User: Which surface of the AlpA family phage regulatory protein, a bacterial target, does this nanobody cover?

Target: MNETLVTNQLSGFLRLEQVLQLIPVSKATWWNGCRSGQFPKPYKLAPRVTAWKANDIRQWIERFDSTYPATEI

Starting nanobody: QVQLQESGGGLVQAGGSLRLSCAASGRTSSLFSMGWYRQAPGKEREFVATIIRGLPPFYADSVKGRFTISRDNAKNTVYLQMNSLKPEDTAVYYCAATRIIIDSELGYISATAYWGQGTQVTVSS

Predicted starting complex, target first:
């Protein structure tokens, strides 16, 4: 199998595994970027539950996608 | 649909260099990221390096300073220059790409990950 699809609701939260399916870096890179402010901050929904707002992830992605030269295809 | 084809793997002595290539074909416009993972026998697949649109490259700590990822946008090809190779770098290297689709009307975000077949890199001591 050479293809995998994952779909998430924009109104929800994403756990780390789901975030890394969208933004393919290591766990360490992601956490370091969260601490530095490079990546969206997480929320603690419960003592053992840390997650990211899907809409924050989407807005972060769009900031860089929209800065690429437009493809006029 | 996107197809990824890796090349450039092989056998090299410790301290040597190799350059991997990954050519993307099909609907390659708007790919969000392209990068490399690797998997050694008996280990889990691990992240190596990636290029995300609009950002400088990201690297795993174990390869920083030794590996360089680059992209030729005209050819839809990413390269992994691997220098100062160690026996620990022995693995199958997989090219991976991600397409992101955002549907604001239906309220979802989805990612499609595409994987190559892998290319073997063996570093002898």
């Amino acid at each position: 199998m050479n293809e995998t699809l994952v779909t998430n609701q924009l109104s929800g939260f994403l756990r780390l595994e789901q975030v890394l399916q969208l933004i393919p870096v290591s766990k360490a890179t992601w956490w370091n970027g969260c601490r530095s402010g490079q990546f969206p901050k997480p929320y603690k929904l419960a003592p053992r539950v840390t997650a990211w707002k899907a809409n924050d992830i989407r807005q972060w992605i769009e900031r860089f996608d929209s800065t690429y030269p437009a493809t006029e295809i | 649909q996107v197809q990824l084809q890796e090349s450039g793997g092989g056998l090299v002595q410790a301290g040597g260099s190799l350059r991997l290539s990954c050519a993307a074909s099909g609907r390659t416009s708007s790919l969000f990221s392209m990068g490399w993972y690797r998997q050694a026998p008996g280990k889990e697949r691990e992240f190596v390096a990636t290029i995300i649109r609009g950002l400088p490259p990201f690297y795993a700590d174990s390869v920083k300073g030794r590996f360089t990822i680059s992209r030729d946008n005209a050819k839809n090809t990413v390269y992994l220059q691997m220098n100062s190779l160690k026996p620990e770098d022995t693995a199958v290297y997989y090219c991976a790409a991600t397409r992101i689709i955002i549907d604001s009307e239906l309220g979802y975000i989805s990612a499609t990950a595409y994987w190559g077949q892998g290319t073997q890199v063996t570093v002898s001591s």

Expert: The binder's CDR3 runs alongside the target's N-terminal strand, pairing backbone to backbone, and reaches the target's helical Leu22, Arg58, Ile61 and Glu62. CDR1, CDR2 and framework residues cover the target's Pro24 to Ser26 loop and nearby helix surfaces. Numbering is sequential along each chain, with no antibody scheme. All structures and binding effects here are computed predictions, not experimental measurements.

User: Binder Asp103 in CDR3 only grazes target Leu10. If Asp103→Glu were adopted, would it be worth keeping?

Expert: No, predicted binding declines. The variant has no reliable modelled pose, so contacts cannot explain why the longer acid fares worse. The start remains the running best.

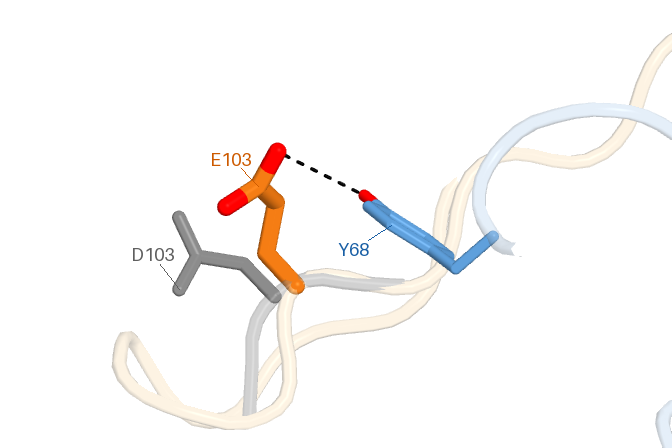
Asp103→Glu near target Tyr68, with the old side chain gray, the new one orange and the target's residues blue. Only one of the repeated predictions is pictured each time, with dashes for its possible hydrogen bonds; only those that persist from model to model count as bonds in the text.

User: Binder Thr112 in CDR3 rests against target Glu3. Would you call the result of Thr112→Ile a stronger or weaker binder?

Expert: Stronger, by prediction, and it becomes the running best. Isoleucine touches target Leu5 as well as Glu3, while binder Tyr108 meets target Gln9 and binder Ser110 hydrogen-bonds to target Thr7. It probably helps by keeping threonine's strand-friendly branching and offering the leucine a nonpolar partner.

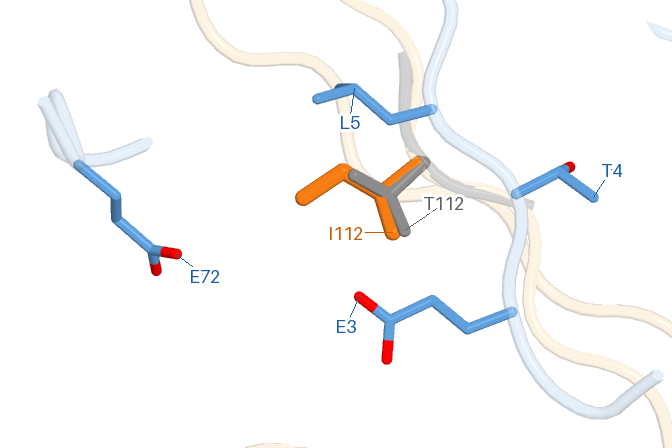
Thr112→Ile beside target Glu3, Thr4 and Leu5.

User: Binder Phe58 in CDR2 lies against target Val25, Thr29, Gln38 and Phe39. Does Phe58→Asp show enhanced affinity over the running best?

Expert: Yes, predicted affinity is greatly enhanced, and the change is carried forward. Aspartate hydrogen-bonds to target Thr29 and to the backbone and side chain of Ser26. Binder Phe47 leaves target Pro24, but binder Thr50 bonds to that proline's backbone, and binder Ile52 settles on target Ile23 and Pro24. A small hydrogen-bond acceptor seems to suit this polar spot at the start of a helix, and may let CDR2 sit closer.

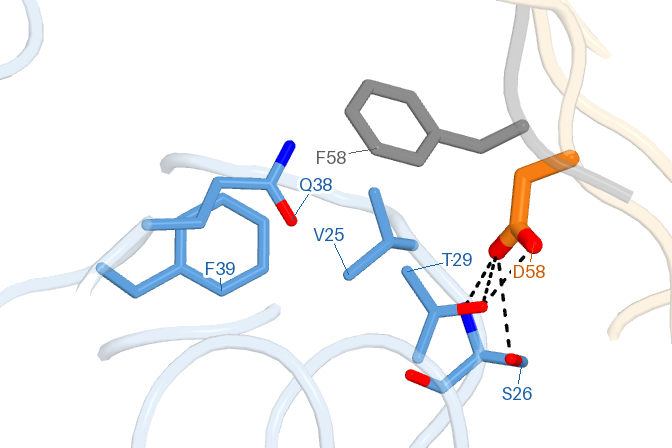
Phe58→Asp among target Val25, Ser26, Thr29, Gln38 and Phe39.

User: Binder Ile102 in CDR3 leans on target Arg58 and Glu62. Could you help me understand how Ile102→Leu affects recognition?

Expert: Predicted recognition suffers badly. Leucine touches the same partners, though binder Leu55 loses target Trp60. The contacts hardly explain so large a drop; isoleucine's branching near the backbone may help shape the loop.

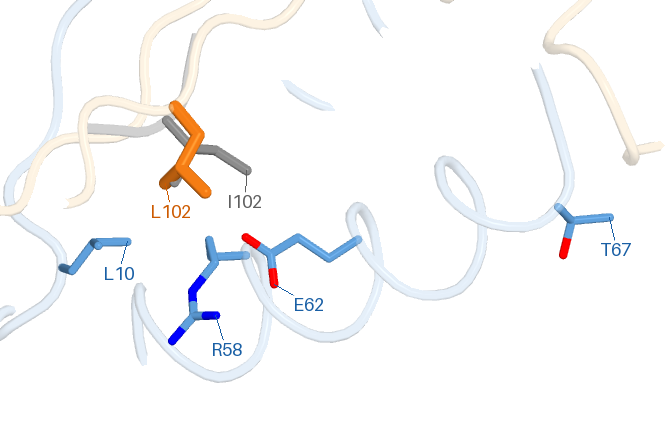
Ile102→Leu near target Leu10, Arg58 and Glu62.

User: Binder Ile100 in CDR3 sits on target Leu22 and Ile61. Tell me if Ile100→Thr compromises binding.

Expert: Yes, modelled binding is severely compromised. Threonine only brushes target Ile61, and contacts along the strand go too: binder Tyr108 and Ile109 stop packing against target Thr7 and Asn8, and binder Ser110 loses its hydrogen bond to Thr7. A smaller, more polar residue probably covers this hydrophobic patch poorly.

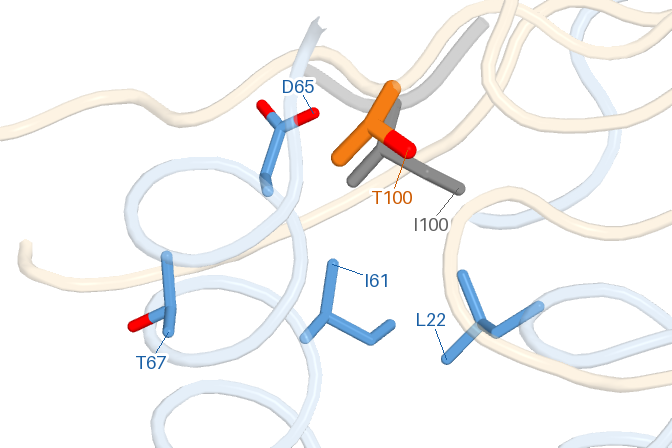
Ile100→Thr facing target Leu22 and Ile61.

User: Would Ile100→Tyr, replacing that same isoleucine on target Leu22 and Ile61, be worth keeping?

Expert: No, predicted binding declines sharply, so isoleucine stays. No dependable pose emerges to show the new contacts. Taken with the previous round, this suggests the patch needs a nonpolar side chain of about isoleucine's size.

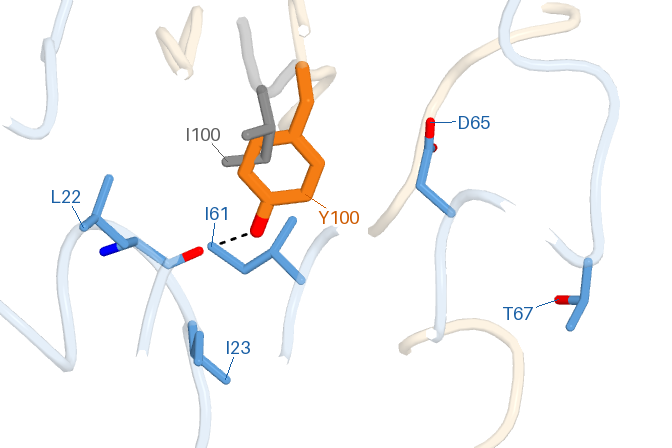
Ile100→Tyr with target Leu22, Ile23 and Ile61.

User: Back at binder Ile102, against target Arg58 and Glu62, would Ile102→Arg make a stronger or weaker binder?

Expert: Much weaker, as computed. Arginine merely skims target Glu62 and Asp65. Binder Phe32 and Ser33 come away from target Ile61 and Pro24, and binder Gly107 loses its backbone bond to target Leu10. Repulsion from target Arg58 may contribute, but since neutral leucine also fares badly, shape is the likelier common cause.

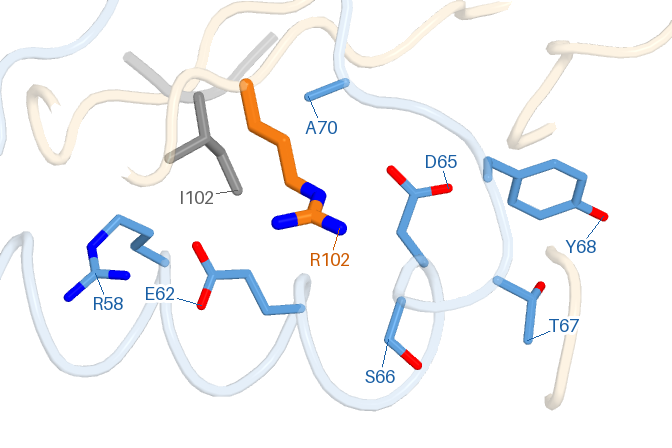
Ile102→Arg near target Arg58, Glu62 and Asp65.

User: Binder Met34 in CDR1 makes no lasting contact with the target. Does the Met34→Val variant show enhanced affinity?

Expert: No, expected affinity is greatly diminished. Valine also stays off the target, yet the bond from binder Thr50 to target Pro24 disappears. This position usually points into a nanobody's core, so a shorter, branched residue may disturb the support beneath the loops.

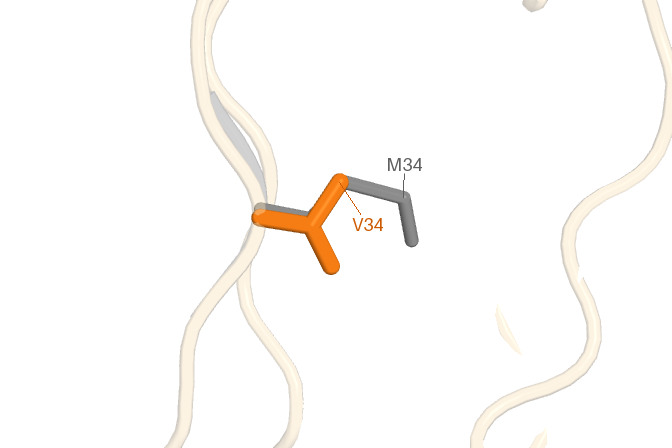
Met34→Val, with no target residue close enough to be drawn.

User: Binder Ser29, also in CDR1, has no regular partner on the target. What does Ser29→Leu do to recognition?

Expert: Predicted recognition looks essentially the same, and the running best stands. Leucine finds no steady partner either, so its added nonpolar surface presumably goes unused.

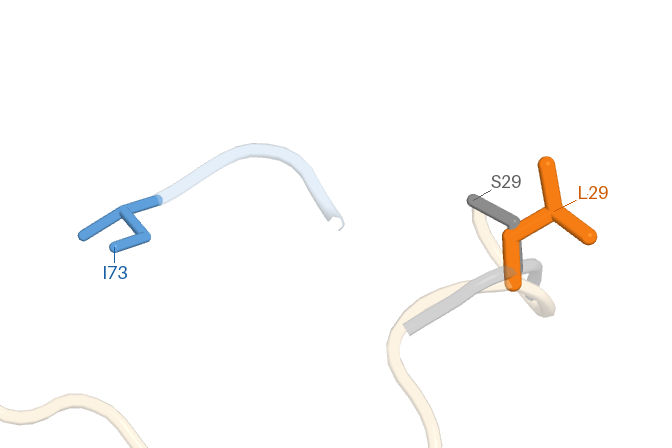
Ser29→Leu with target Ile73.

User: Binder Ala111 in CDR3 pairs with the backbone of target Val6 and touches target Leu22. Does Ala111→Lys compromise binding?

Expert: Yes, heavily, in the prediction. Lysine keeps those contacts and adds packing and a hydrogen bond with target Gln21. However, binder Ser33 and Thr50 lose their contacts with target Pro24, and binder Ile100 loses target Leu22. Making room for the long side chain may displace the rest of the binder.

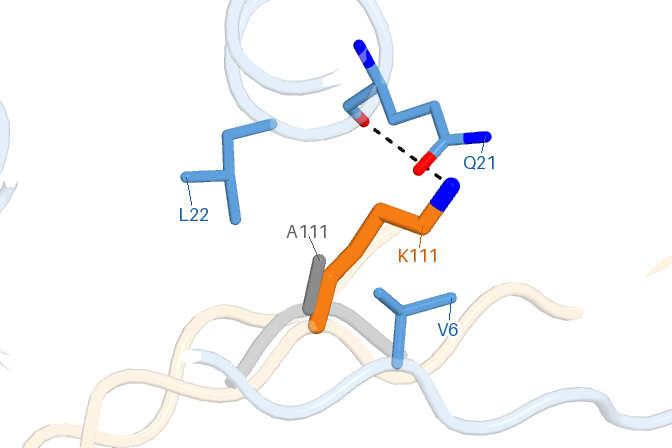
Ala111→Lys beside target Val6, Gln21 and Leu22.

User: Binder Asp58 now hydrogen-bonds to target Ser26 and Thr29. If Asp58→Tyr were adopted, would it be worth keeping?

Expert: No, computed binding falls steeply. Tyrosine lies on target Val25, Thr29 and Phe39 and bonds to Gln38. Binder Phe47 returns to target Pro24, while binder Thr50 loses its bond there and binder Ile52 leaves target Ile23. This resembles the phenylalanine arrangement, suggesting that an aromatic ring cannot replace aspartate's close polar fit.

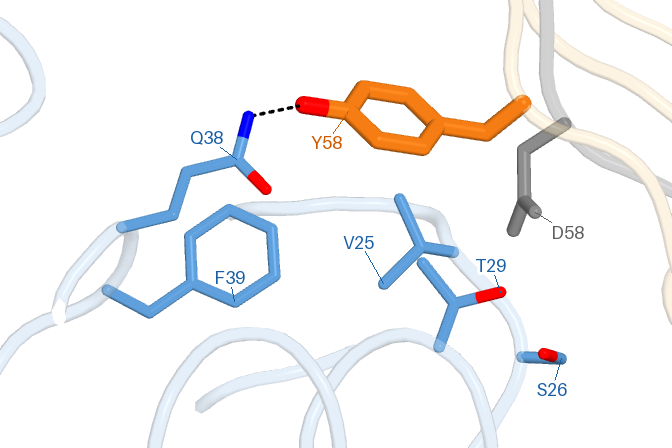
Asp58→Tyr among target Val25, Ser26, Thr29, Gln38 and Phe39.

User: Binder Ile109 in CDR3 pairs with the backbone of target Asn8 and nestles among Asn8, Leu10, Leu22 and Arg58. Is the binder stronger or weaker with Ile109→Gln?

Expert: Far weaker, by prediction. The pose is too uncertain to read contacts from. A plausible reason is that a polar amide is costly to bury between the target's leucines, where isoleucine appears to anchor the paired strand.

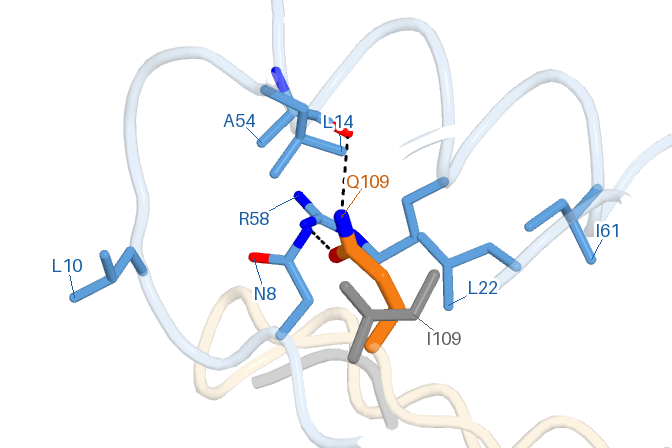
Ile109→Gln amid target Asn8, Leu10, Leu22 and Arg58.

User: Binder Ser104 in CDR3 has no consistent target contact. Does Ser104→Tyr enhance affinity over the running best?

Expert: Yes, predicted affinity is enhanced, making this the new running best. Tyrosine lies against target Arg58 and Glu62 and hydrogen-bonds to the glutamate. It likely spans a gap that serine cannot, with a ring to cover the long charged side chains and a hydroxyl suited to the carboxylate.

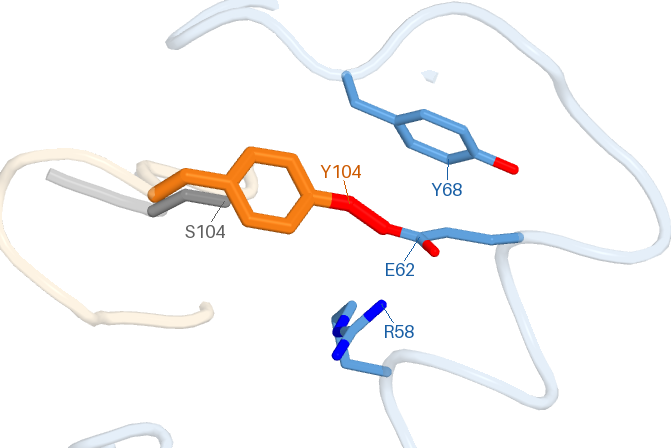
Ser104→Tyr with target Arg58, Glu62 and Tyr68.

User: Binder Gly107 in CDR3 makes a backbone hydrogen bond with target Leu10. I wonder how Gly107→Asn affects recognition.

Expert: Modelled recognition suffers greatly. Asparagine keeps the bond and even rests against target Leu10, so the contacts do not account for the loss. Glycine may permit a backbone turn that other residues adopt only with strain.

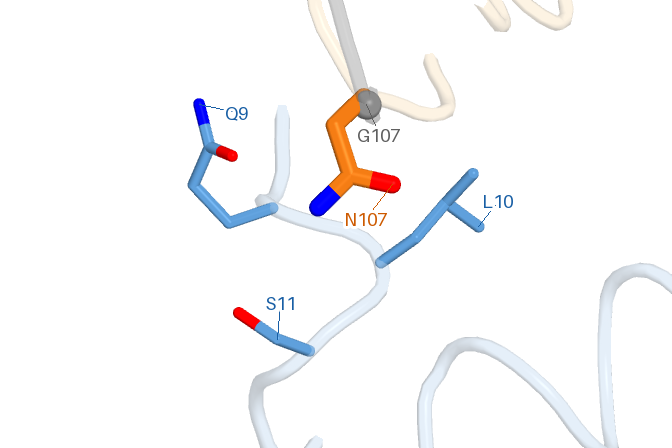
Gly107→Asn beside target Gln9, Leu10 and Ser11.

User: Binder Gly54 in CDR2 just brushes target Phe64. Tell me if Gly54→Trp compromises binding.

Expert: No, predicted binding is intact, though about level, so glycine stays. Tryptophan covers target Phe64 and Asp65 and bonds to the Phe64 backbone. Binder Phe32 gains target Pro24, but binder Ile100 loses target Leu22, so the gains and the loss may cancel.

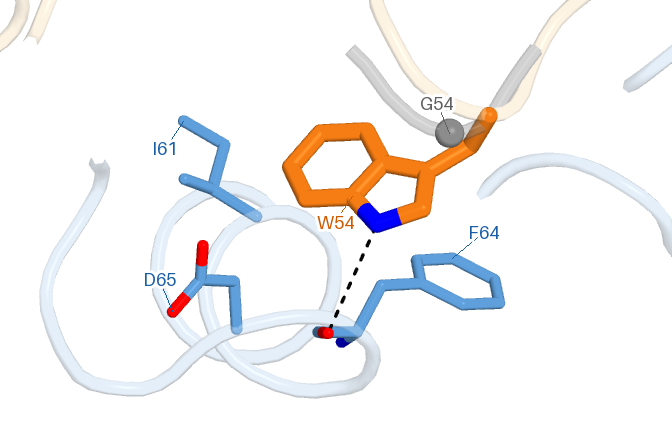
Gly54→Trp near target Ile61, Phe64 and Asp65.

User: Returning to binder Ala111, bonded to target Val6 and touching Leu22, would Ala111→Trp be worth keeping?

Expert: No, expected binding drops a long way. Tryptophan retains the backbone bond and spreads over target Val6, Gln18, Gln21 and Leu22. Binder Ser29 and Thr50 gain packing against target Glu72 and Pro24, but binder Tyr104 loses target Arg58. As with lysine, extra contact does not pay, which suggests that this site suits a small residue.

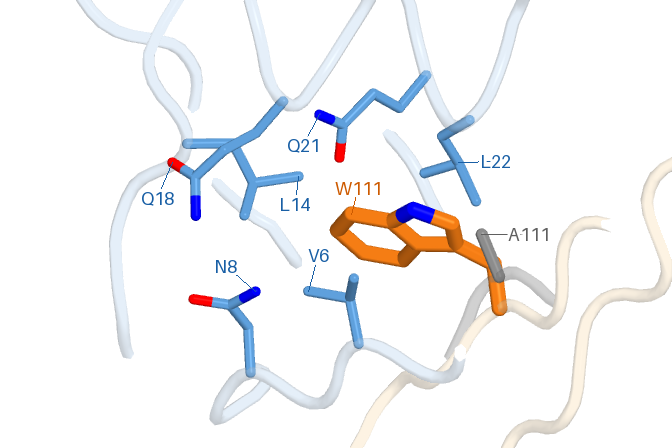
Ala111→Trp among target Val6, Gln18, Gln21 and Leu22.

User: Binder Ser30 in CDR1 has no stable contact with the target. Would Ser30→Gly give a stronger or weaker binder?

Expert: Neither; predicted binding is comparable, and serine is retained. Glycine makes no steady contact either, so this side chain seems to contribute little.

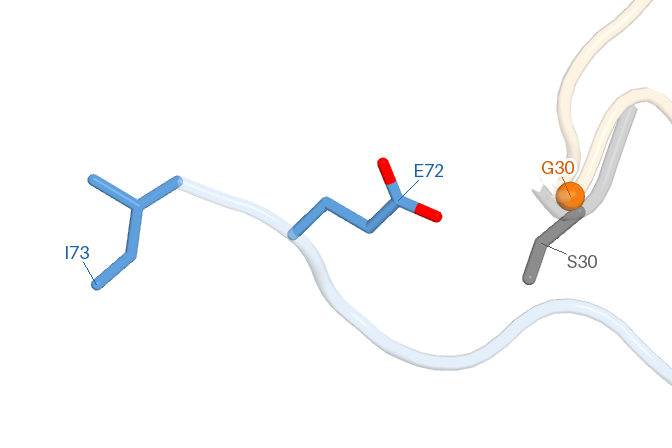
Ser30→Gly with target Glu72 and Ile73.

User: Binder Tyr108 in CDR3 rests on target Thr7. Does the Tyr108→Phe variant show enhanced affinity?

Expert: No, computed affinity is comparable, and the change is not kept. Phenylalanine rests on the same threonine, which suggests that the ring makes the contact and the hydroxyl is dispensable.

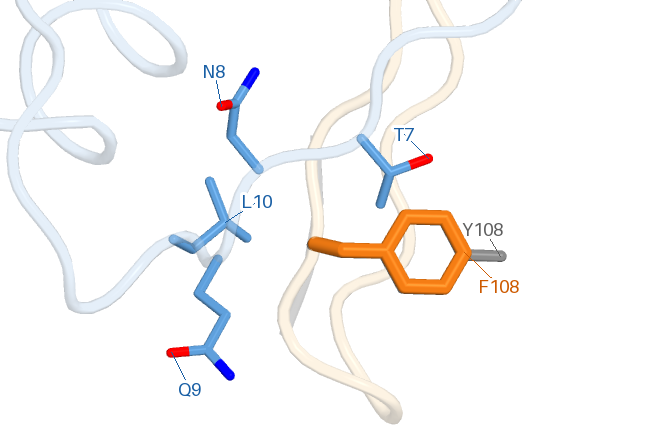
Tyr108→Phe along target Thr7, Asn8, Gln9 and Leu10.

User: Which design ranks best overall?

Expert: The one combining Thr112→Ile, Phe58→Asp and Ser104→Tyr. It is predicted to bind far better than the start, with a confidently modelled interface.

Its sequence is: QVQLQESGGGLVQAGGSLRLSCAASGRTSSLFSMGWYRQAPGKEREFVATIIRGLPPDYADSVKGRFTISRDNAKNTVYLQMNSLKPEDTAVYYCAATRIIIDYELGYISAIAYWGQGTQVTVSS

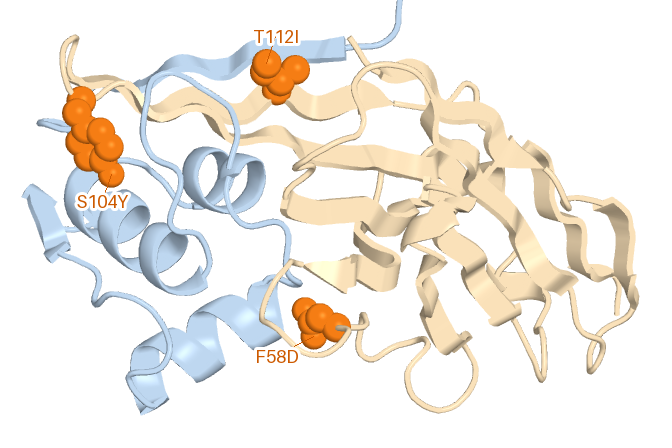
The whole final complex, with the target pale blue, the binder pale orange and the side chains that differ from the start as orange spheres.

User: What does this target want from a binder?

Expert: The predictions favor a strand that pairs with the target's N-terminal segment through the backbones of binder Gly107, Ile109, Ala111, Ala113 and Trp115. They also favor branched, nonpolar side chains on the binder: Ile109 between target Leu10 and Leu22, Ile100 on target Leu22 and Ile61, Ile112 on target Leu5, and Ile102 against target Arg58 and Glu62. Binder Tyr104 adds a ring and a hydrogen bond at that charged pair.

In CDR2, they favor a small acceptor, Asp58, facing target Ser26 and Thr29, with binder Thr50 and Ile52 holding the adjoining loop. Binder Arg53 forms a salt bridge with target Asp65, and binder Leu55 covers target Trp60 and Phe64, though no round tests either.

The predictions argue against aromatic rings at binder position 58, bulk at 111, and polar replacements at 100 or 109. They also favor leaving binder Met34, Ile102, Asp103 and Gly107 alone, since even modest changes there are costly. Binder positions 29, 30, 54 and 108 tolerate the changes tried without clear benefit. Throughout, a side chain's fit appears to matter more than how much of the target it touches.